Student: The target is YkuJ from Lactobacillales.

Target sequence: MTTSQLVGIIRRLEAMLEDTESEVQVRRFEKEGNERCVITYDAKPETFELLETSTQQVYQFDDVDLVAMEIFELLQD

Starting nanobody sequence: QLQLVESGGGLVQAGGSMRLSCAASRNIINYFMGWHRQAPGKQRELVAKIRDDHTMYADSVKGRFTISRDNTKNTVYLQMNSLKVEDTAVYYCAATSFDTLKTYWGQGTQVTVSS

Co-folded model of the target and the binder:
Amino acid sequence: MTTSQLVGIIRRLEAMLEDTESEVQVRRFEKEGNERCVITYDAKPETFELLETSTQQVYQFDDVDLVAMEIFELLQD
Amino acid sequence: QLQLVESGGGLVQAGGSMRLSCAASRNIINYFMGWHRQAPGKQRELVAKIRDDHTMYADSVKGRFTISRDNTKNTVYLQMNSLKVEDTAVYYCAATSFDTLKTYWGQGTQVTVSS
């Protein structure tokens, strides 16, 4: 691997934080064409919501490192 | 290698409370610490994670479960209140190194919630 997967995830999340024009932003993360999770960012109250596709479990994060790590883990299996 | 040992599981009545502990073999400051669970016939699922003072919870346990840590004991806790039969599972402690991204797992502790 020539580029860190975790760094790529963090960059995508930080791009969501830098976009001040959108009310809500959505990003989908896939492995081999299979969606693993969907990230929704709400600028008020500055939270990420993660929907884990396989279990339909929903998680809320107020920390970019925590959500990035969870996305990374969901992409590894 | 980081070693994790869970304790505190057992049988509890619905509506009751239980606290799980996860003792780490070394300093946990550079790790994402968390609890996962696996009920019979289901996939293992994330329950809660903690990094420094930041926490996250599955929606199914938010408001009932609290993850915390004790830096002086290299220990992470899961306080489980208002337990439901659906909370019955083997609970696993997990630690993921921020630097290497490797995840270490404990042996698991059984939690059984009876009606």

All structures here, and every gain, loss or lack of change, are computed estimates rather than measurements.

What happens with binder Ile50 to Val?

Tutor: Ile50, in CDR2, only grazes target Leu66. Predicted binding is essentially unchanged. Valine grazes the same residue, so the missing methyl group probably contributes little. The starting design remains our template, the best design so far.

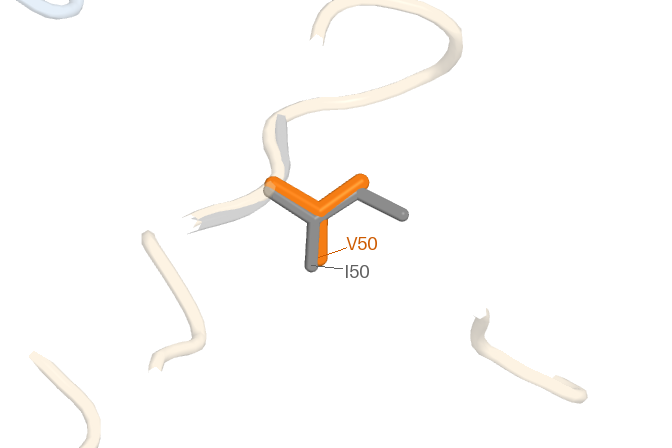
Ile50 to Val, with the old side chain gray and the new one orange; target residues, blue in close-ups, are too distant to appear here. Each close-up shows one of several predicted models, with close polar atoms joined by dashes; the discussion ignores those that don't recur across predictions.

Student: What about Arg51 to Thr?

Tutor: Arg51, in CDR2, forms salt bridges with target Asp63 and Asp65 and rests against Asp65 and Leu66. The substitution is predicted to weaken binding. No reliable pose emerges, but a short, neutral side chain plausibly serves this acidic patch poorly.

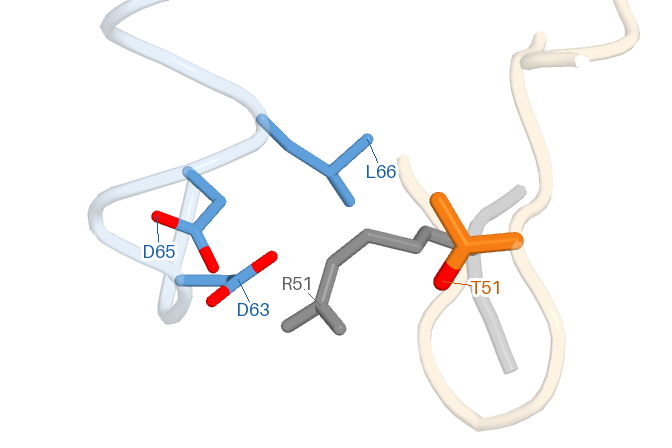
Arg51 to Thr, beside target Asp63, Asp65 and Leu66.

Student: And Phe32 to Trp, Met56 to Leu and Thr96 to Gln together?

Tutor: Phe32 in CDR1 lies against target Asp65, Leu66 and Met69, and Met56 in CDR2 against target Tyr59 and Phe61. Thr96 in CDR3 touches target Met69 and hydrogen-bonds to Glu73. This mutant scores below the template. Its placement is uncertain, and no single substitution can be blamed.

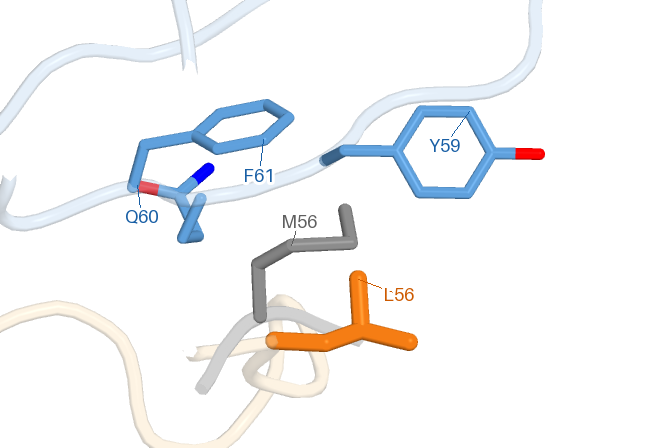
Met56 to Leu, near target Tyr59, Gln60 and Phe61.

Student: What does Tyr57 to Arg do?

Tutor: Tyr57, in CDR2, lightly brushes target Tyr59 and Gln60. Predicted binding is improved, and this mutant becomes the template. Arginine makes the same faint contacts, so they don't explain the gain. Its positive charge may suit the generally acidic site.

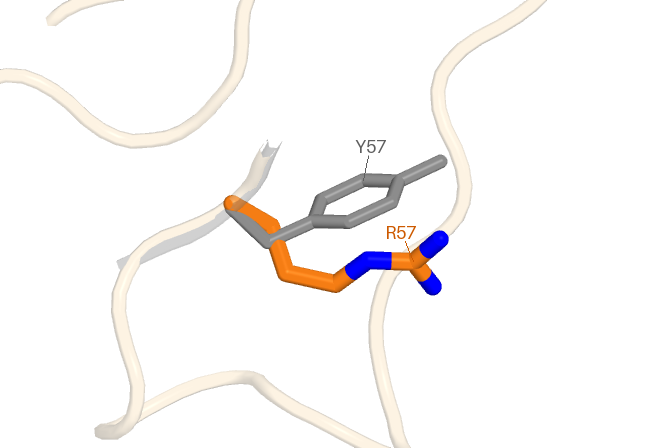
Tyr57 to Arg, with no target residue near enough to draw.

Student: How does Arg51 to Lys fare?

Tutor: Arg51 still pairs with target Asp63 and Asp65 and touches Leu66. The mutant scores about level with the template, which stays. Lysine keeps only the Leu66 contact, while binder Asp59 loses an unfavorable approach to target Glu49. Positive charge nearby may be enough without those salt bridges.

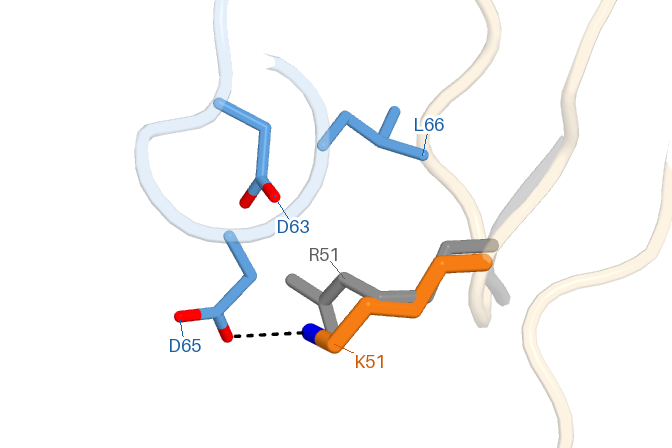
Arg51 to Lys, beside target Asp63, Asp65 and Leu66.

Student: What about Arg57 to Tyr, Thr100 to Asp and Lys102 to Glu?

Tutor: Arg57 skims target Tyr59 and Gln60, while Thr100 and Lys102, in CDR3, make no lasting contact. The combination is predicted to destabilize the complex, although Tyr57 gains a backbone hydrogen bond with target Gln60. It undoes the earlier gain, and each substitution makes the binder more negative, which an acidic surface may disfavor.

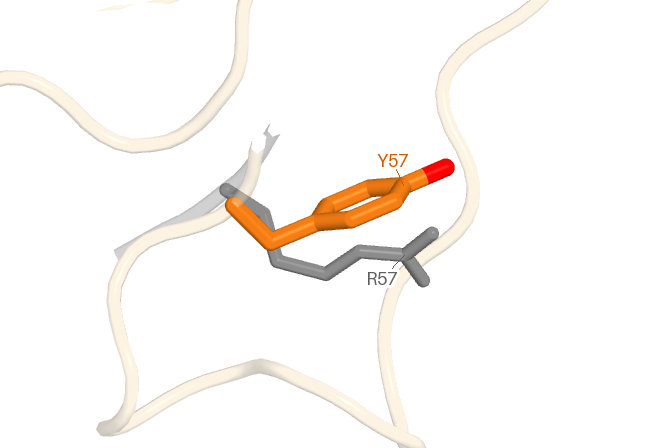
Arg57 to Tyr, with no target residue within drawing range.

Student: And Ile29 to Gly?

Tutor: Ile29, in CDR1, has no stable contact with the target. Predicted binding is unchanged, and the template stays. Glycine makes no contact either, which probably explains the tolerance.

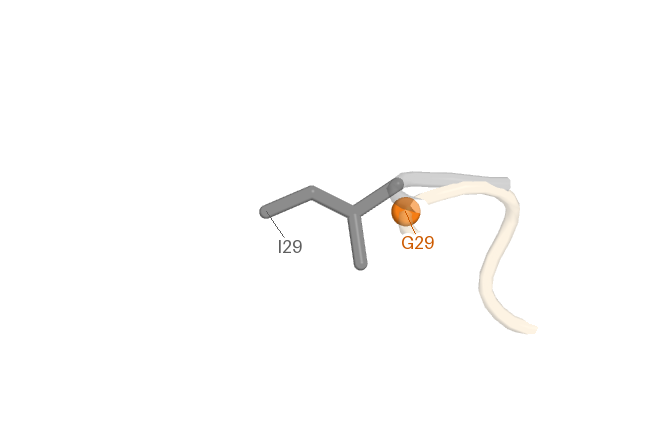
Ile29 to Gly, with no target residue close enough to show.

Student: What comes of combining Phe32 to Ile, Arg51 to Ser and Ala58 to Lys?

Tutor: Phe32 covers target Asp65, Leu66 and Met69, Arg51 pairs with target Asp63 and Asp65, and Ala58, in CDR2, sits against target Tyr59. Predicted binding is reduced.

Ile32 loses the Asp65 contact, and Ser51 touches only Leu66. Lys58 keeps Tyr59 and hydrogen-bonds to target Gln57, which loses its bond to binder Glu45. New hydrogen bonds also reach target Gln60 and Asp62. Losing the charge at position 51 may outweigh these additions, though that effect isn't isolated.

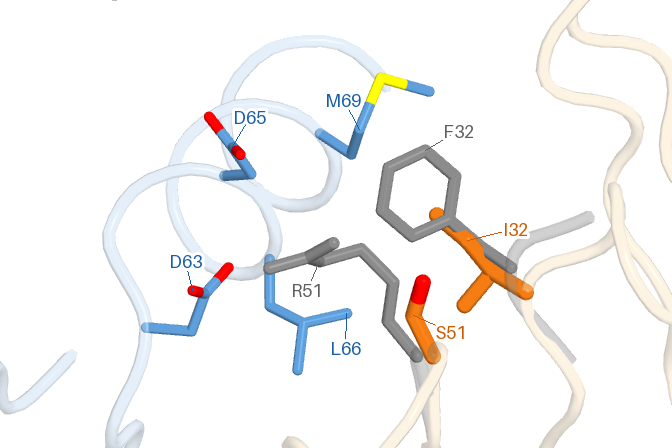
Phe32 to Ile and Arg51 to Ser, with target Asp63, Asp65, Leu66 and Met69.

Student: What about Met56 to Lys?

Tutor: Met56 nestles against target Tyr59 and Phe61. This mutant scores far below the template, and no dependable pose is found. The likely cost is placing a charge where a hydrophobic side chain meets aromatic rings.

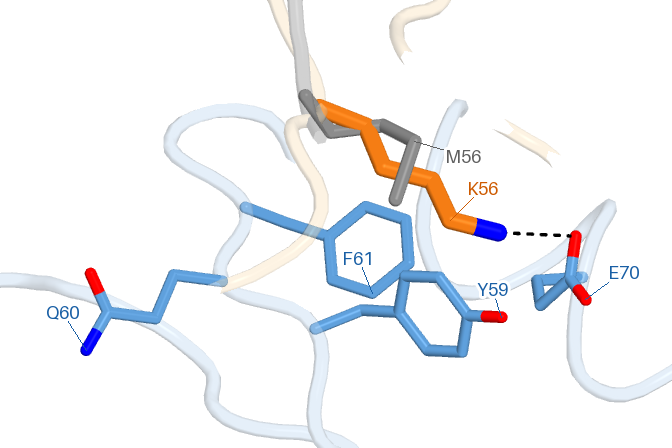
Met56 to Lys, with target Tyr59, Gln60, Phe61 and Glu70.

Student: And Asp53 to Glu?

Tutor: Asp53, in CDR2, has no persistent target partner. The predicted effect is neutral, so the template is kept. Glutamate retains the charge and likewise finds no partner, so its extra length seems irrelevant.

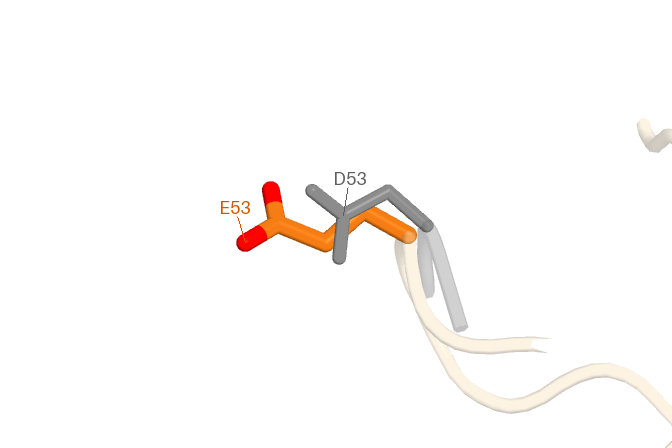
Asp53 to Glu, with no target residue near enough to appear.

Student: How does Phe32 to Val fare?

Tutor: Phe32 lies across target Asp65, Leu66 and Met69. Predicted binding is about the same, and the template keeps phenylalanine. Valine still reaches Leu66 and Met69, binder Phe98 now meets Met69, and binder Arg57 gains a backbone hydrogen bond with target Gln60. These may compensate for the lost ring.

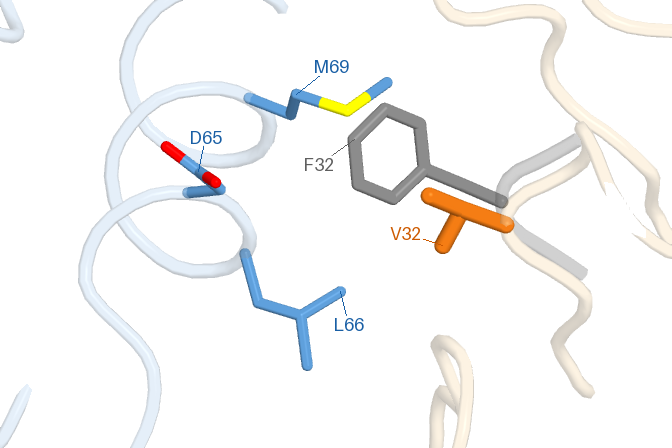
Phe32 to Val, against target Asp65, Leu66 and Met69.

Student: What about Arg51 to Ala, Arg57 to Tyr and Phe98 to Ile?

Tutor: Arg51 bridges to target Asp63 and Asp65, Arg57 brushes target Tyr59 and Gln60, and Phe98, in CDR3, has no consistent contact in the template. The mutant is predicted to weaken binding greatly and cannot be placed with confidence. Removing both positive charges is a plausible cause, but the individual shares are unknown.

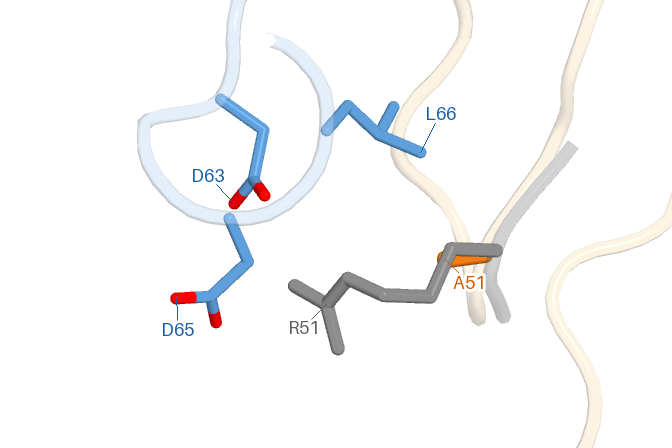
Arg51 to Ala, beside target Asp63, Asp65 and Leu66.

Student: And Ala58 to Ile?

Tutor: Ala58 touches target Tyr59. The substitution is predicted to stabilize the complex and joins the template. Isoleucine contacts both Gln57 and Tyr59 of the target. The backbones of binder Thr55 and Arg57 gain hydrogen bonds to target Asp62 and Gln60, and binder Asp59 no longer sits near target Glu49. The larger nonpolar side chain may help seat CDR2 along the target's strand.

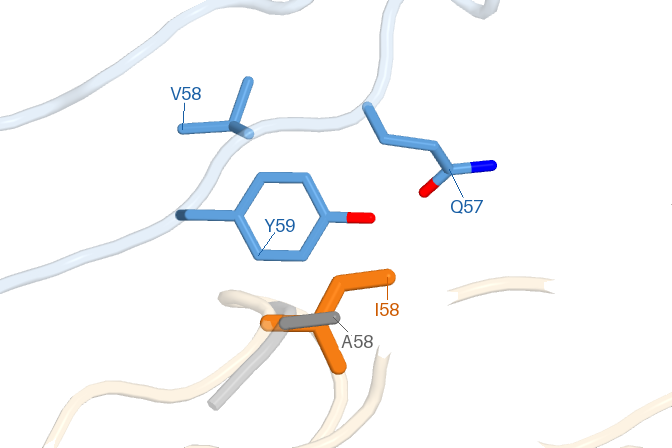
Ala58 to Ile, with target Gln57, Val58 and Tyr59.

Student: What happens with Arg51 to Lys, His54 to Gly and Ile58 to Ala?

Tutor: Arg51 pairs with target Asp63 and Asp65, His54 in CDR2 leans on Asp63, and Ile58 contacts target Gln57 and Tyr59. This mutant scores above the template and replaces it.

Lys51 keeps the Asp65 salt bridge and touches Leu66, Gly54 just skims Asp62, Asp63 and Leu66, and Ala58 retains only Tyr59. Binder Thr55 gains further hydrogen bonding to target Asp62, as does binder Arg57 to the backbone of Gln60. Only Gly54 separates this design from the earlier, neutral Arg51 to Lys mutant, so glycine appears responsible in this background. It may let the loop settle closer to the target.

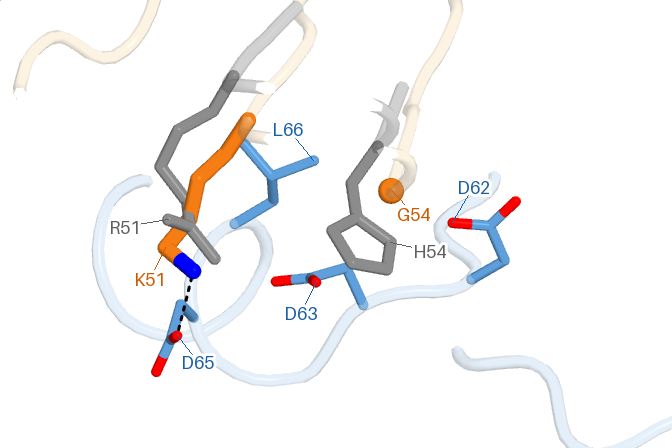
Arg51 to Lys and His54 to Gly, with target Asp62, Asp63, Asp65 and Leu66.

Student: What about Phe32 to Ile alone?

Tutor: Phe32 still rests on target Asp65, Leu66 and Met69. Predicted binding is unchanged, as is the template. Isoleucine keeps Leu66 and Met69, and binder Phe98 again meets Met69. Hydrophobic contact seems to matter more here than an aromatic ring.

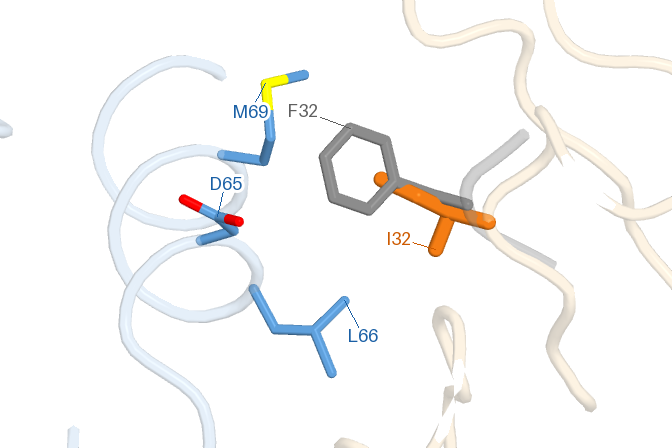
Phe32 to Ile, against target Asp65, Leu66 and Met69.

Student: And Ala58 to Glu?

Tutor: Ala58 sits against target Tyr59. Predicted binding is sharply reduced. Glutamate still touches Tyr59, but the recently gained hydrogen bonds from binder Thr55 to Asp62 and from binder Arg57 to Gln60 disappear. A negative charge facing an aromatic ring, on an already acidic site, may unsettle this stretch.

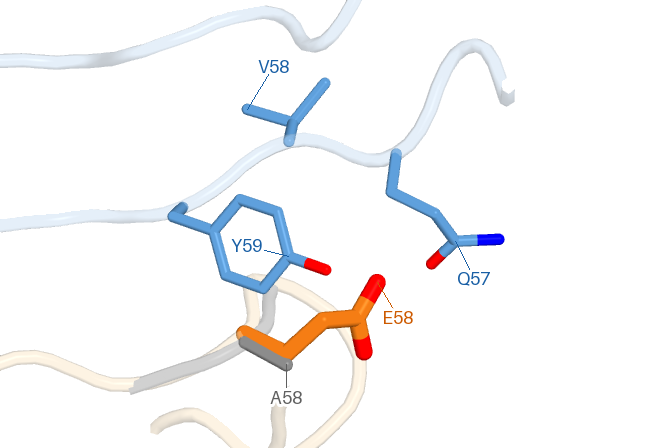
Ala58 to Glu, with target Gln57, Val58 and Tyr59.

Student: What do Phe32 to Tyr, Gly54 to Asn and Thr55 to Leu do together?

Tutor: Phe32 contacts target Asp65, Leu66 and Met69, and Gly54 grazes target Asp62, Asp63 and Leu66. Thr55, in CDR2, hydrogen-bonds to Asp62 through both backbone and side chain. The mutant is predicted to destabilize the complex severely, and its pose is unresolved. Leucine lacks threonine's hydroxyl, and asparagine may crowd the loop, but neither effect is separated from that of Tyr32.

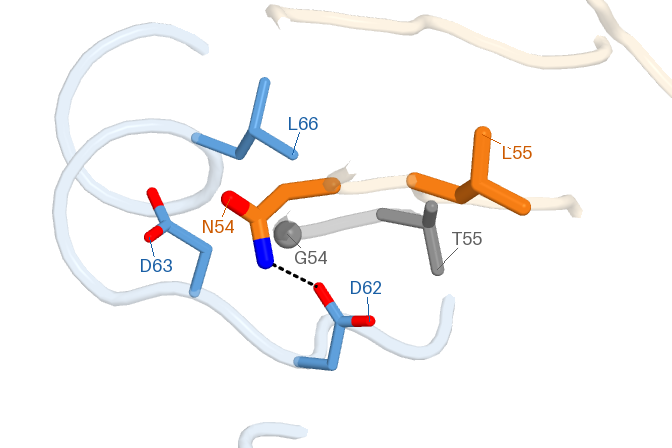
Thr55 to Leu and Gly54 to Asn, near target Asp62, Asp63 and Leu66.

Student: Which design comes out best overall?

Tutor: The one carrying Arg51 to Lys, His54 to Gly and Tyr57 to Arg. Its predicted binding is far better than that of the starting design, with moderate confidence in the modelled interface.

Final sequence: QLQLVESGGGLVQAGGSMRLSCAASRNIINYFMGWHRQAPGKQRELVAKIKDDGTMRADSVKGRFTISRDNTKNTVYLQMNSLKVEDTAVYYCAATSFDTLKTYWGQGTQVTVSS

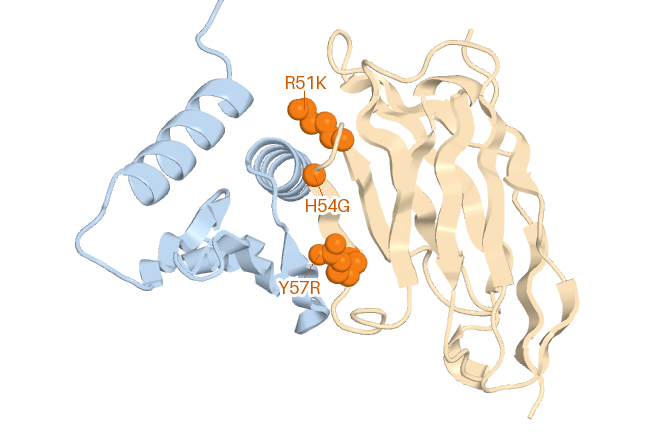
The whole final complex, with the target pale blue, the binder pale orange and the side chains that differ from the start as orange spheres.

Student: So what does this target want from a binder?

Tutor: The predictions favor a binder that lies along the target's strand and adjoining loop, with the backbones of binder Thr55, Arg57 and Asp59 bonded to target Asp62, Gln60 and Val58. They favor methionine at binder position 56 against target Tyr59 and Phe61, nonpolar alanine or isoleucine at 58, arginine at 57, a positive side chain at 51 near target Asp65, and glycine at 54, at least alongside Lys51.

On the target's helix, Leu66 and Met69 accept phenylalanine, valine or isoleucine at binder position 32. Binder Lys49 pairs with target Glu70 and Glu73, and binder Leu101 covers Met69 and Phe72. Back on the strand, framework Glu45 and Leu46 meet target Gln57 and Tyr59. None of those four binder residues is varied, so their importance is inferred from contacts alone.

The predictions argue against lysine at 56 and glutamate at 58, and against a small neutral residue at 51. Less certainly, since the evidence comes from combined substitutions, they also discourage replacing Thr55 or making CDR3 more negative.